Biochemist: The target is shikimate kinase from Gammaproteobacteria: MSERSNITLIGMPGAGKSTLGILLAKALAKDFLDTDVLIQQREGRTLQDYQQEHGLEAFQAIEADVLCNLSVHNCVIATGGSAVYSEAAMQALALHSRIVFIDVPLDVLSKRIHNMESRGIVQKPGQDFSALYRERWPLYERAAEIRIDTDHHAMDAVLALMIDRLNKHV

The starting minibinder is: GDDDEELDELLDLVFWYFDVFLEEVSMEVLKEYGGSIKDIAELNALINIKLLEDSKEYFKEEGEVDMEDIYEFIDELIEVLRQ

Predicted starting complex, target first:
């Protein structure tokens, strides 16, 4: 009998998967797990360094392998922004998780990037965030069981919405 | 009000700080503790605590109006992770 005790969070970089994930895990009495940590532990290097040396397809294969072999229960699982590219990984997660898309509008994400840049936090070069958003958004929508439209709401309102949707969705 | 909007902006920076610095901070923690910590949930908690502590130090340098609320929020997250 399949039991889906996990919640997997998907969404763009900057969507708050880790911070909202920690708070959500607390609210639901679950553990918190970030799969990027698992990939980096396995490879002994940053995801960026791996992708630069071996390419995107090699990274996606390792990411999919980590995601497909997760054997955890009662967790909120934060995924990297690119996990959605692997249909196999998303299908494997869906066997054990309700998949939740934290859908942050592009203008809110852009404001977060601008605020970070204005405070001196350096972004990695070469990222066209608007293009990335347009490419990934349909993939997130298709993978998600639950889509959380965060609109322009503050974090506590988003968390409350997440809890409400999860309590009502079976 | 203006204070609520500024606080929300600072909380958004905590979100983004995680996404930007997770890879670097996690490697630092893995190098120091990775071989001696076998529970993946415990390892993730240590990494997230380190990220939160680092973000606090970063925001101390910003000198913004009423930073106490963001420090209190960050400390609450740290306490949750330590339990």
């Amino acid at each position: 009998m399949s039991e889906r005790s996990n919640i997997t969070l998907i969404g763009m970089p900057g969507a708050g998967k880790s911070t909202l994930g920690i708070l959500l895990a607390k609210a639901l009495a679950k553990d918190f797990l970030d799969t990027d940590v698992l990939i980096q532990q396995r490879e002994g290097r940053t995801l960026q360094d791996y992708q630069q040396e071996h390419g995107l397809e090699a990274f996606q294969a390792i990411e999919a392998d980590v995601l497909c072999n997760l054997s955890v229960h009662n967790c909120v699982i934060a995924t990297g922004g690119s996990a959605v590219y692997s249909e196999a990984a998303m299908q494997a997660l869906a066997l054990h998780s309700r998949i939740v898309f934290i859908d942050v509008p592009l203008d809110v994400l852009s404001k977060r990037i601008h605020n970070m840049e204005s405070r001196g936090i350096v972004q990695k070069p070469g990222q066209d965030f608007s293009a990335l958003y347009r490419e990934r958004w349909p993939l997130y929508e298709r993978a998600a069981e639950i889509r959380i439209d965060t609109d322009h709401h503050a974090m506590d309102a988003v968390l409350a919405l997440m809890i409400d949707r999860l309590n009502k969705h079976v | 009000g203006d204070d609520d909007e500024e606080l929300d902006e600072l909380l958004d920076l905590v979100f983004w700080y995680f996404d930007v610095f997770l890879e670097e901070v996690s490697m630092e923690v893995l190098k120091e503790y990775g071989g001696s910590i076998k529970d993946i949930a415990e390892l993730n908690a240590l990494i997230n605590i380190k990220l939160l502590e680092d973000s606090k130090e970063y925001f101390k340098e910003e000198g913004e109006v009423d930073m106490e609320d963001i420090y209190e929020f960050i400390d609450e997250l740290i306490e949750v992770l330590r339990q």

Structural biologist: All structures and binding outcomes here are computed predictions, not measurements.

Biochemist: In binder helix 1, Ser26 hydrogen-bonds to target Gln40. Is S26H a gain, a loss or neutral for binding?

Structural biologist: A predicted loss, so the starting design remains the incumbent. The variant cannot be placed reliably on the target, leaving no contacts to interpret. Histidine may be too bulky here.

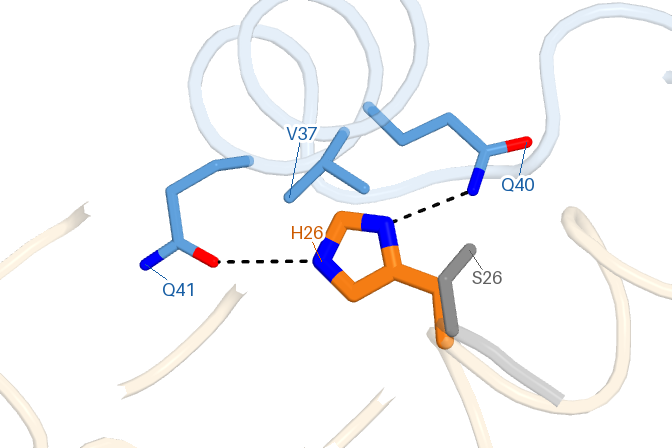
S26H near target Val37, Gln40 and Gln41, with the old side chain gray, the new one orange and target residues blue. In every panel, a dashed line is a polar contact in that particular model; the text counts only contacts that most of the models share.

Biochemist: Binder Leu10, also in helix 1, has no stable contact with the target. Is L10F going to bind worse?

Structural biologist: No, about equally in the prediction, and leucine stays. Phenylalanine finds no lasting partner either, which suggests the larger ring has little to offer.

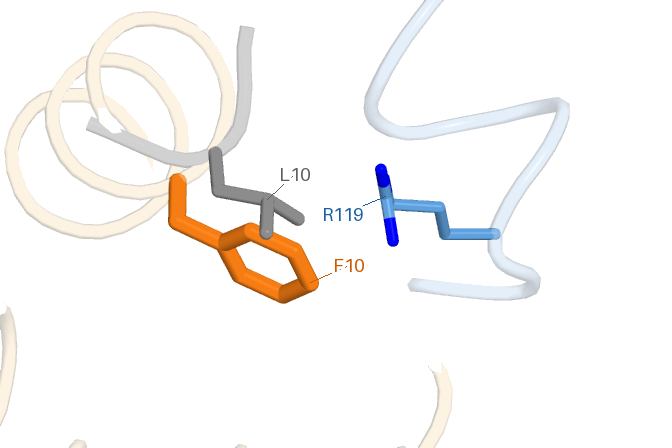
L10F shown with target Arg119.

Biochemist: Binder Asp19 touches target Pro13 and hydrogen-bonds to the Gly14 backbone, while binder Phe73, in helix 3, rests against target Leu23 and Met155. Does D19K with F73I outperform the incumbent?

Structural biologist: No, it is predicted to underperform, and both swaps are dropped. Its binding arrangement is uncertain. The charge reversal or the lost aromatic ring could be responsible, but this pair cannot tell us which.

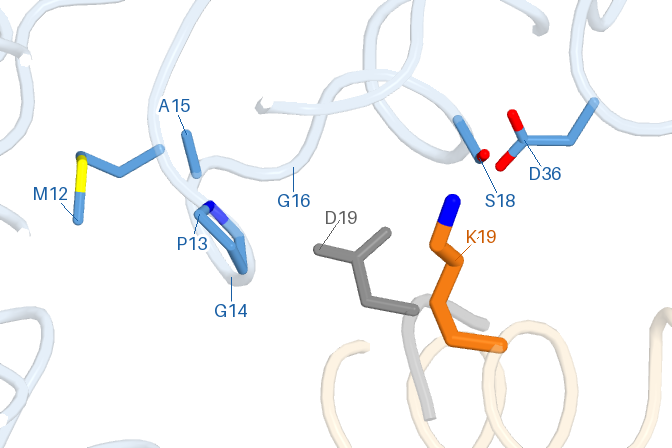
D19K near target Pro13, Gly14, Ala15 and Gly16.

Biochemist: Binder Leu22, in helix 1, only grazes target Asp34, Asp36, Val37 and Gln40. Up, down or flat: how does L22Y affect binding?

Structural biologist: Flat, as modelled, so leucine remains. Tyrosine settles against target Asp34 and Val37, but other contacts come and go, perhaps cancelling any benefit.

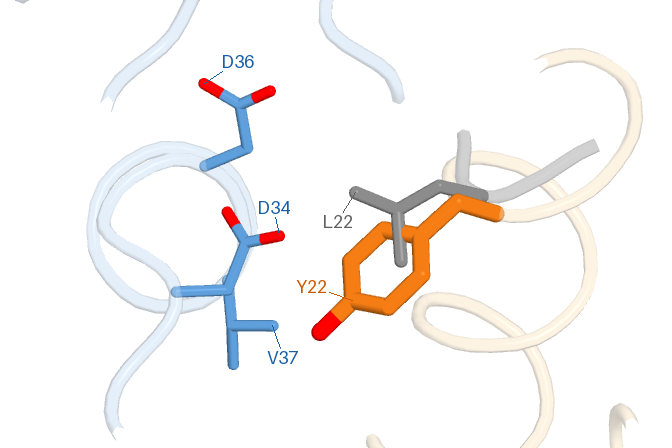
L22Y beside target Asp34, Asp36 and Val37.

Biochemist: Binder Glu5, early in helix 1, brushes target Lys111, and binder Asn48, in helix 2, meets target Ile22. Would you label E5D with N48M a gain, a loss or neutral?

Structural biologist: Neutral by prediction, and neither is kept. Methionine reaches target Phe32 as well as Ile22, while the shorter aspartate holds no consistent contact. The swaps may offset each other, or both may matter little.

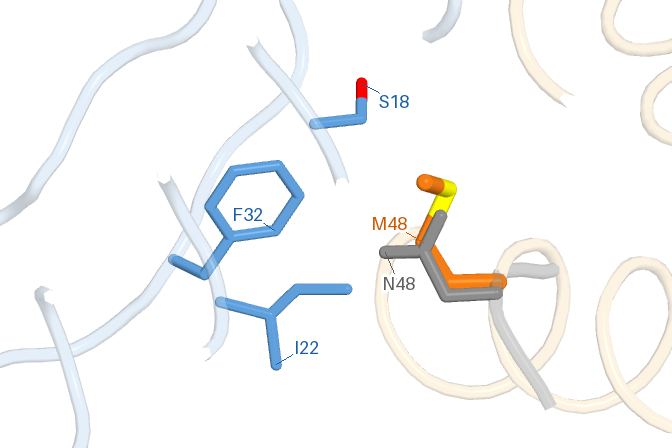
N48M near target Ser18, Ile22 and Phe32.

Biochemist: Back to binder Ser26 and its hydrogen bond to target Gln40. Is S26T going to bind worse?

Structural biologist: No, it is expected to bind better, and it becomes the incumbent. Threonine lies against target Val37 and Gln40. Its extra methyl group probably supplies nonpolar contact in a space too tight for histidine.

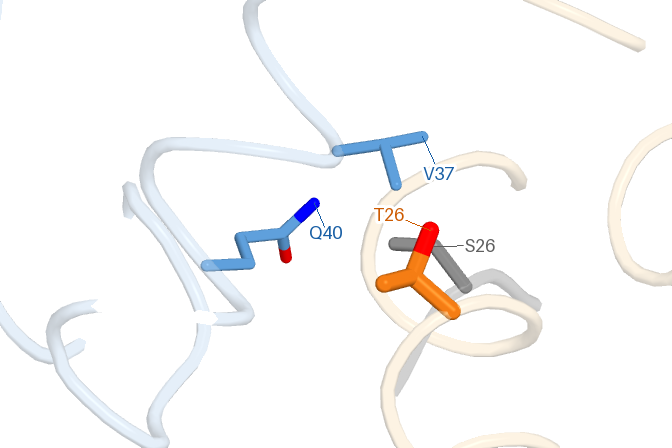
S26T beside target Val37 and Gln40.

Biochemist: Binder Asp8, in helix 1, touches target Ala154, and binder Ile47, in helix 2, touches target Val37. Is it fair to say D8E with I47V outperforms the incumbent?

Structural biologist: Yes, it does in the prediction, and both swaps carry forward. Glutamate keeps the target Ala154 contact and adds a hydrogen bond to the Met155 backbone, while valine still meets target Val37. Binder Asn48 also shifts from target Ile22 to Phe32. Glutamate's longer reach is a plausible explanation, though neither swap is seen alone.

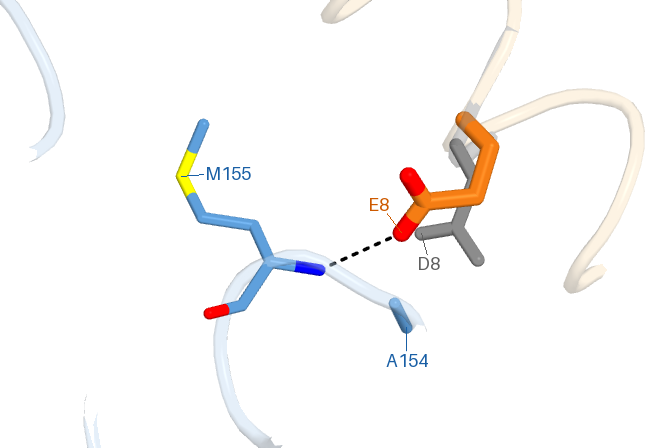
D8E beside target Ala154 and Met155.

Biochemist: Binder Trp16, in helix 1, nestles among target Pro13, Gly14, Arg112, Ile113, Met116 and Phe129. Binder Phe73 now touches target Met155. Up, down or flat for W16V with F73D?

Structural biologist: Predicted binding goes down, so the incumbent stands. Valine reaches only target Arg112 and Met116, and aspartate loses hold of target Met155. Removing so much hydrophobic surface is the likely cost, but I cannot divide it between the swaps.

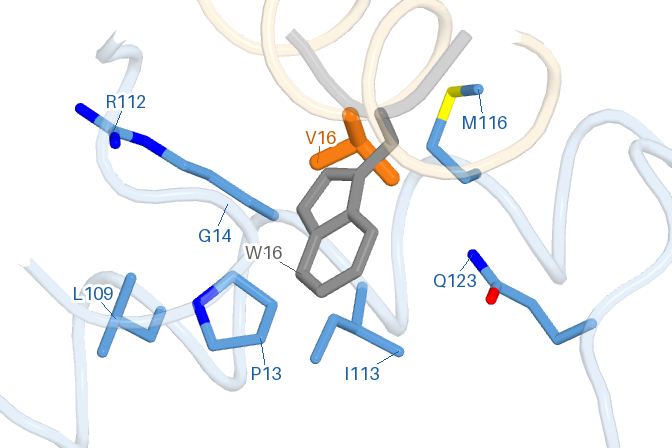
W16V among target Pro13, Gly14, Arg112, Ile113 and Met116.

Biochemist: Binder Ala41, in helix 2, hardly reaches target Asp31. Binder Leu77, in helix 3, sits against target Thr19, Ile22 and Leu23. Gain, loss or neutral for A41K with L77F?

Structural biologist: The computed result is neutral, and neither is adopted. Lysine forms a salt bridge with target Asp31 and touches Val72, while phenylalanine keeps leucine's partners. Some contacts elsewhere disappear, and a salt bridge may barely repay the cost of taking its charges out of water.

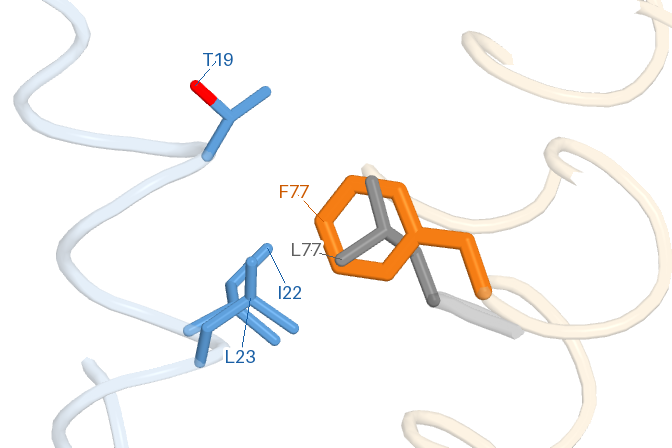
L77F near target Thr19, Ile22 and Leu23.

Biochemist: In helix 1, binder Leu11 contacts target Met155, and binder Val20 skims target Met116, Ile121 and Val122. Will L11Q with V20M bind worse?

Structural biologist: No, it is predicted to bind about equally, so the incumbent is unchanged. The new methionine leans on target Met116 and Ile121, but glutamine scarcely meets target Met155. Packing gained in one place may balance packing lost in the other.

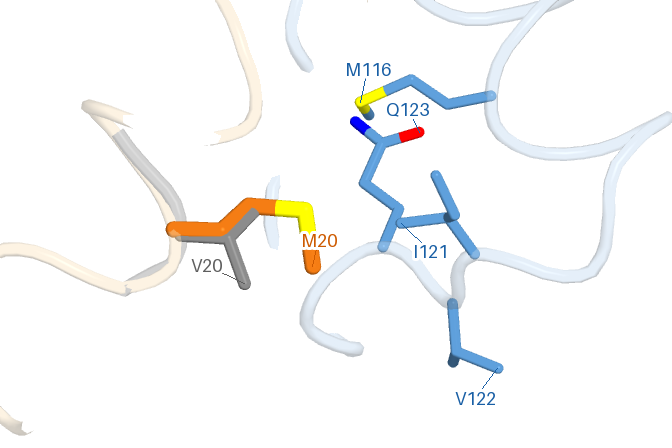
V20M near target Met116, Ile121, Val122 and Gln123.

Biochemist: Binder Phe15, midway along helix 1, lies against target Gly16, Thr19, Arg112 and Met155. Does F15E outperform the incumbent?

Structural biologist: Yes, it is predicted to, and it takes over. Glutamate hydrogen-bonds to the backbone of target Gly16, Lys17, Ser18 and Thr19, and to that threonine's side chain. This stretch is the kinase's P-loop, which normally cradles the phosphates of ATP. The carboxylate probably mimics a phosphate, accepting hydrogen bonds from backbone NH groups that a phenyl ring can only cover.

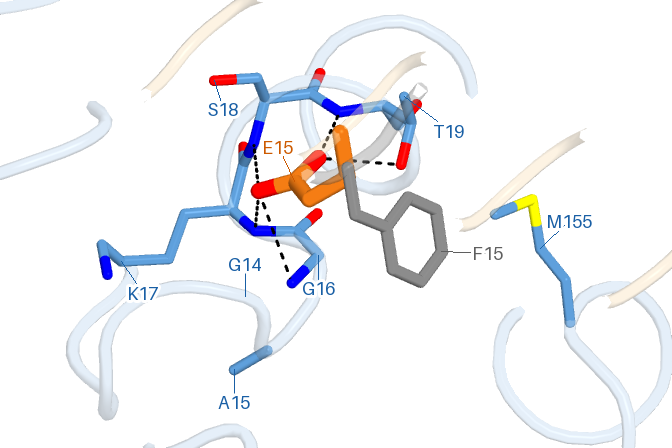
F15E beside target Gly14, Gly16, Lys17, Ser18 and Thr19.

Biochemist: Binder Asn48 currently rests on target Phe32. Does N48V send binding up, down or flat?

Structural biologist: Down, in the prediction, so asparagine stays. Valine still touches target Phe32, so the local contacts don't explain the drop. A distant salt bridge between binder Glu5 and target Lys111 disappears, though the connection is unclear.

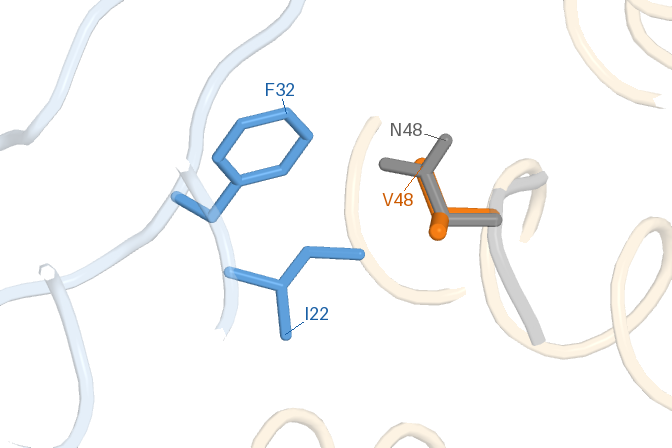
N48V near target Ile22 and Phe32.

Biochemist: Binder Leu11 touches target Met155, while binder Gly63, in helix 2, has no regular target partner. How would you label L11I with G63L: gain, loss or neutral?

Structural biologist: A predicted gain, and both join the incumbent. Isoleucine keeps the target Met155 contact, and the new leucine reaches target Arg119. Added packing, leucine's greater preference for helices over glycine, or a better isoleucine fit could each contribute, so the credit belongs to the pair.

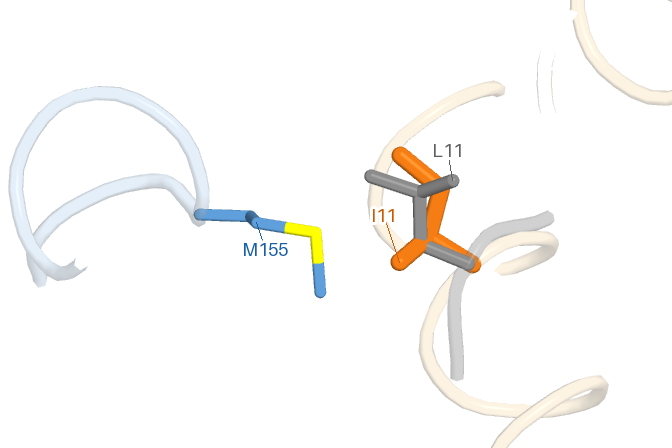
L11I beside target Met155.

Biochemist: Binder Glu23, in helix 1, contacts target Gln40, Thr46 and Leu47, and hydrogen-bonds to the backbone of target Leu47 and Gln48. Is E23D going to bind worse?

Structural biologist: No, about equally as modelled, and glutamate is retained. Aspartate keeps the same packing partners and the bond to target Leu47, while trading the Gln48 bond for one to Gln40. That looks like an even exchange.

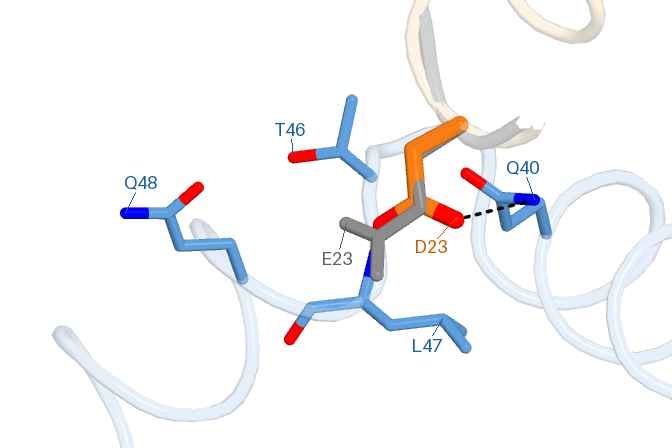
E23D near target Gln40, Thr46, Leu47 and Gln48.

Biochemist: Binder Asp19 sits against target Pro13 and bonds to the Gly14 backbone. Would you say D19W outperforms the incumbent?

Structural biologist: No, predicted performance is on par, so aspartate stays. Tryptophan gives up the bond to target Gly14 but spreads across target Pro13, Lys124, Gln127 and Phe129, and its backbone hydrogen-bonds to that lysine. Broader packing seems to compensate, suggesting that a negative charge is not essential here.

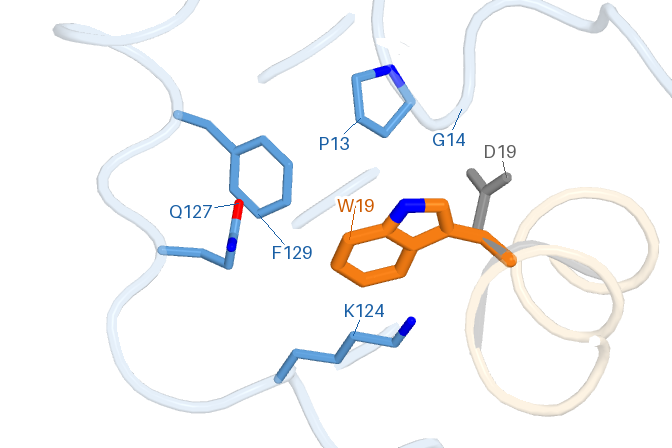
D19W among target Pro13, Gly14, Lys124, Gln127 and Phe129.

Biochemist: Which design comes out best overall?

Structural biologist: The one carrying D8E, L11I, F15E, S26T, I47V and G63L. It ranks far above the start in predicted binding, and its interface is modelled with confidence: GDDDEELEELIDLVEWYFDVFLEEVTMEVLKEYGGSIKDIAELNALVNIKLLEDSKEYFKEELEVDMEDIYEFIDELIEVLRQ

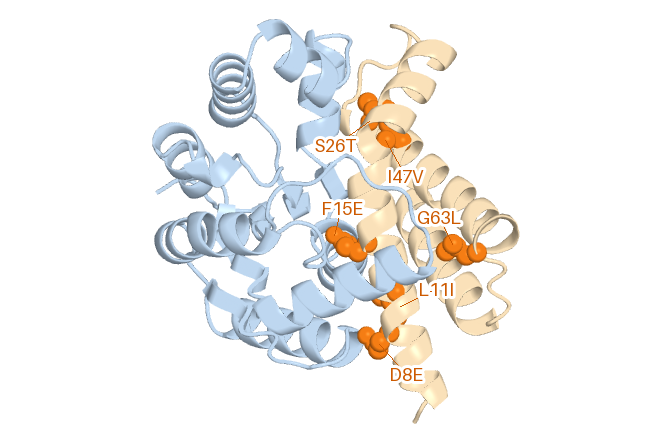
The final complex, with the target pale blue, the binder pale orange and side chains that differ from the start as orange spheres.

Biochemist: So what does this target want from a binder?

Structural biologist: The predictions favor an interface led by helix 1. The clearest preferences, each from a single swap, are glutamate at binder position 15, facing the P-loop backbone, and compact threonine at 26, against target Val37 and Gln40. Binder Trp16 fills a largely hydrophobic pocket, and either acidic side chain at 23 can reach the target Leu47 backbone.

Paired swaps support binder Glu8 with Val47, and Ile11 with Leu63. In the final model, binder Glu5, Glu9 and Asp12 also form salt bridges with target Lys111, Arg119 and Arg112, respectively. Nonpolar binder Phe73, Leu77, Val80 and Leu81 cover the patch around target Ile22, Leu23 and Met155.

The predictions disfavor histidine at binder position 26 and valine at 48, as well as replacing Phe73 alongside either D19K or W16V. Bigger rings at binder positions 10, 19 and 22 bring no predicted advantage, so matching the local chemistry appears to count for more than adding bulk.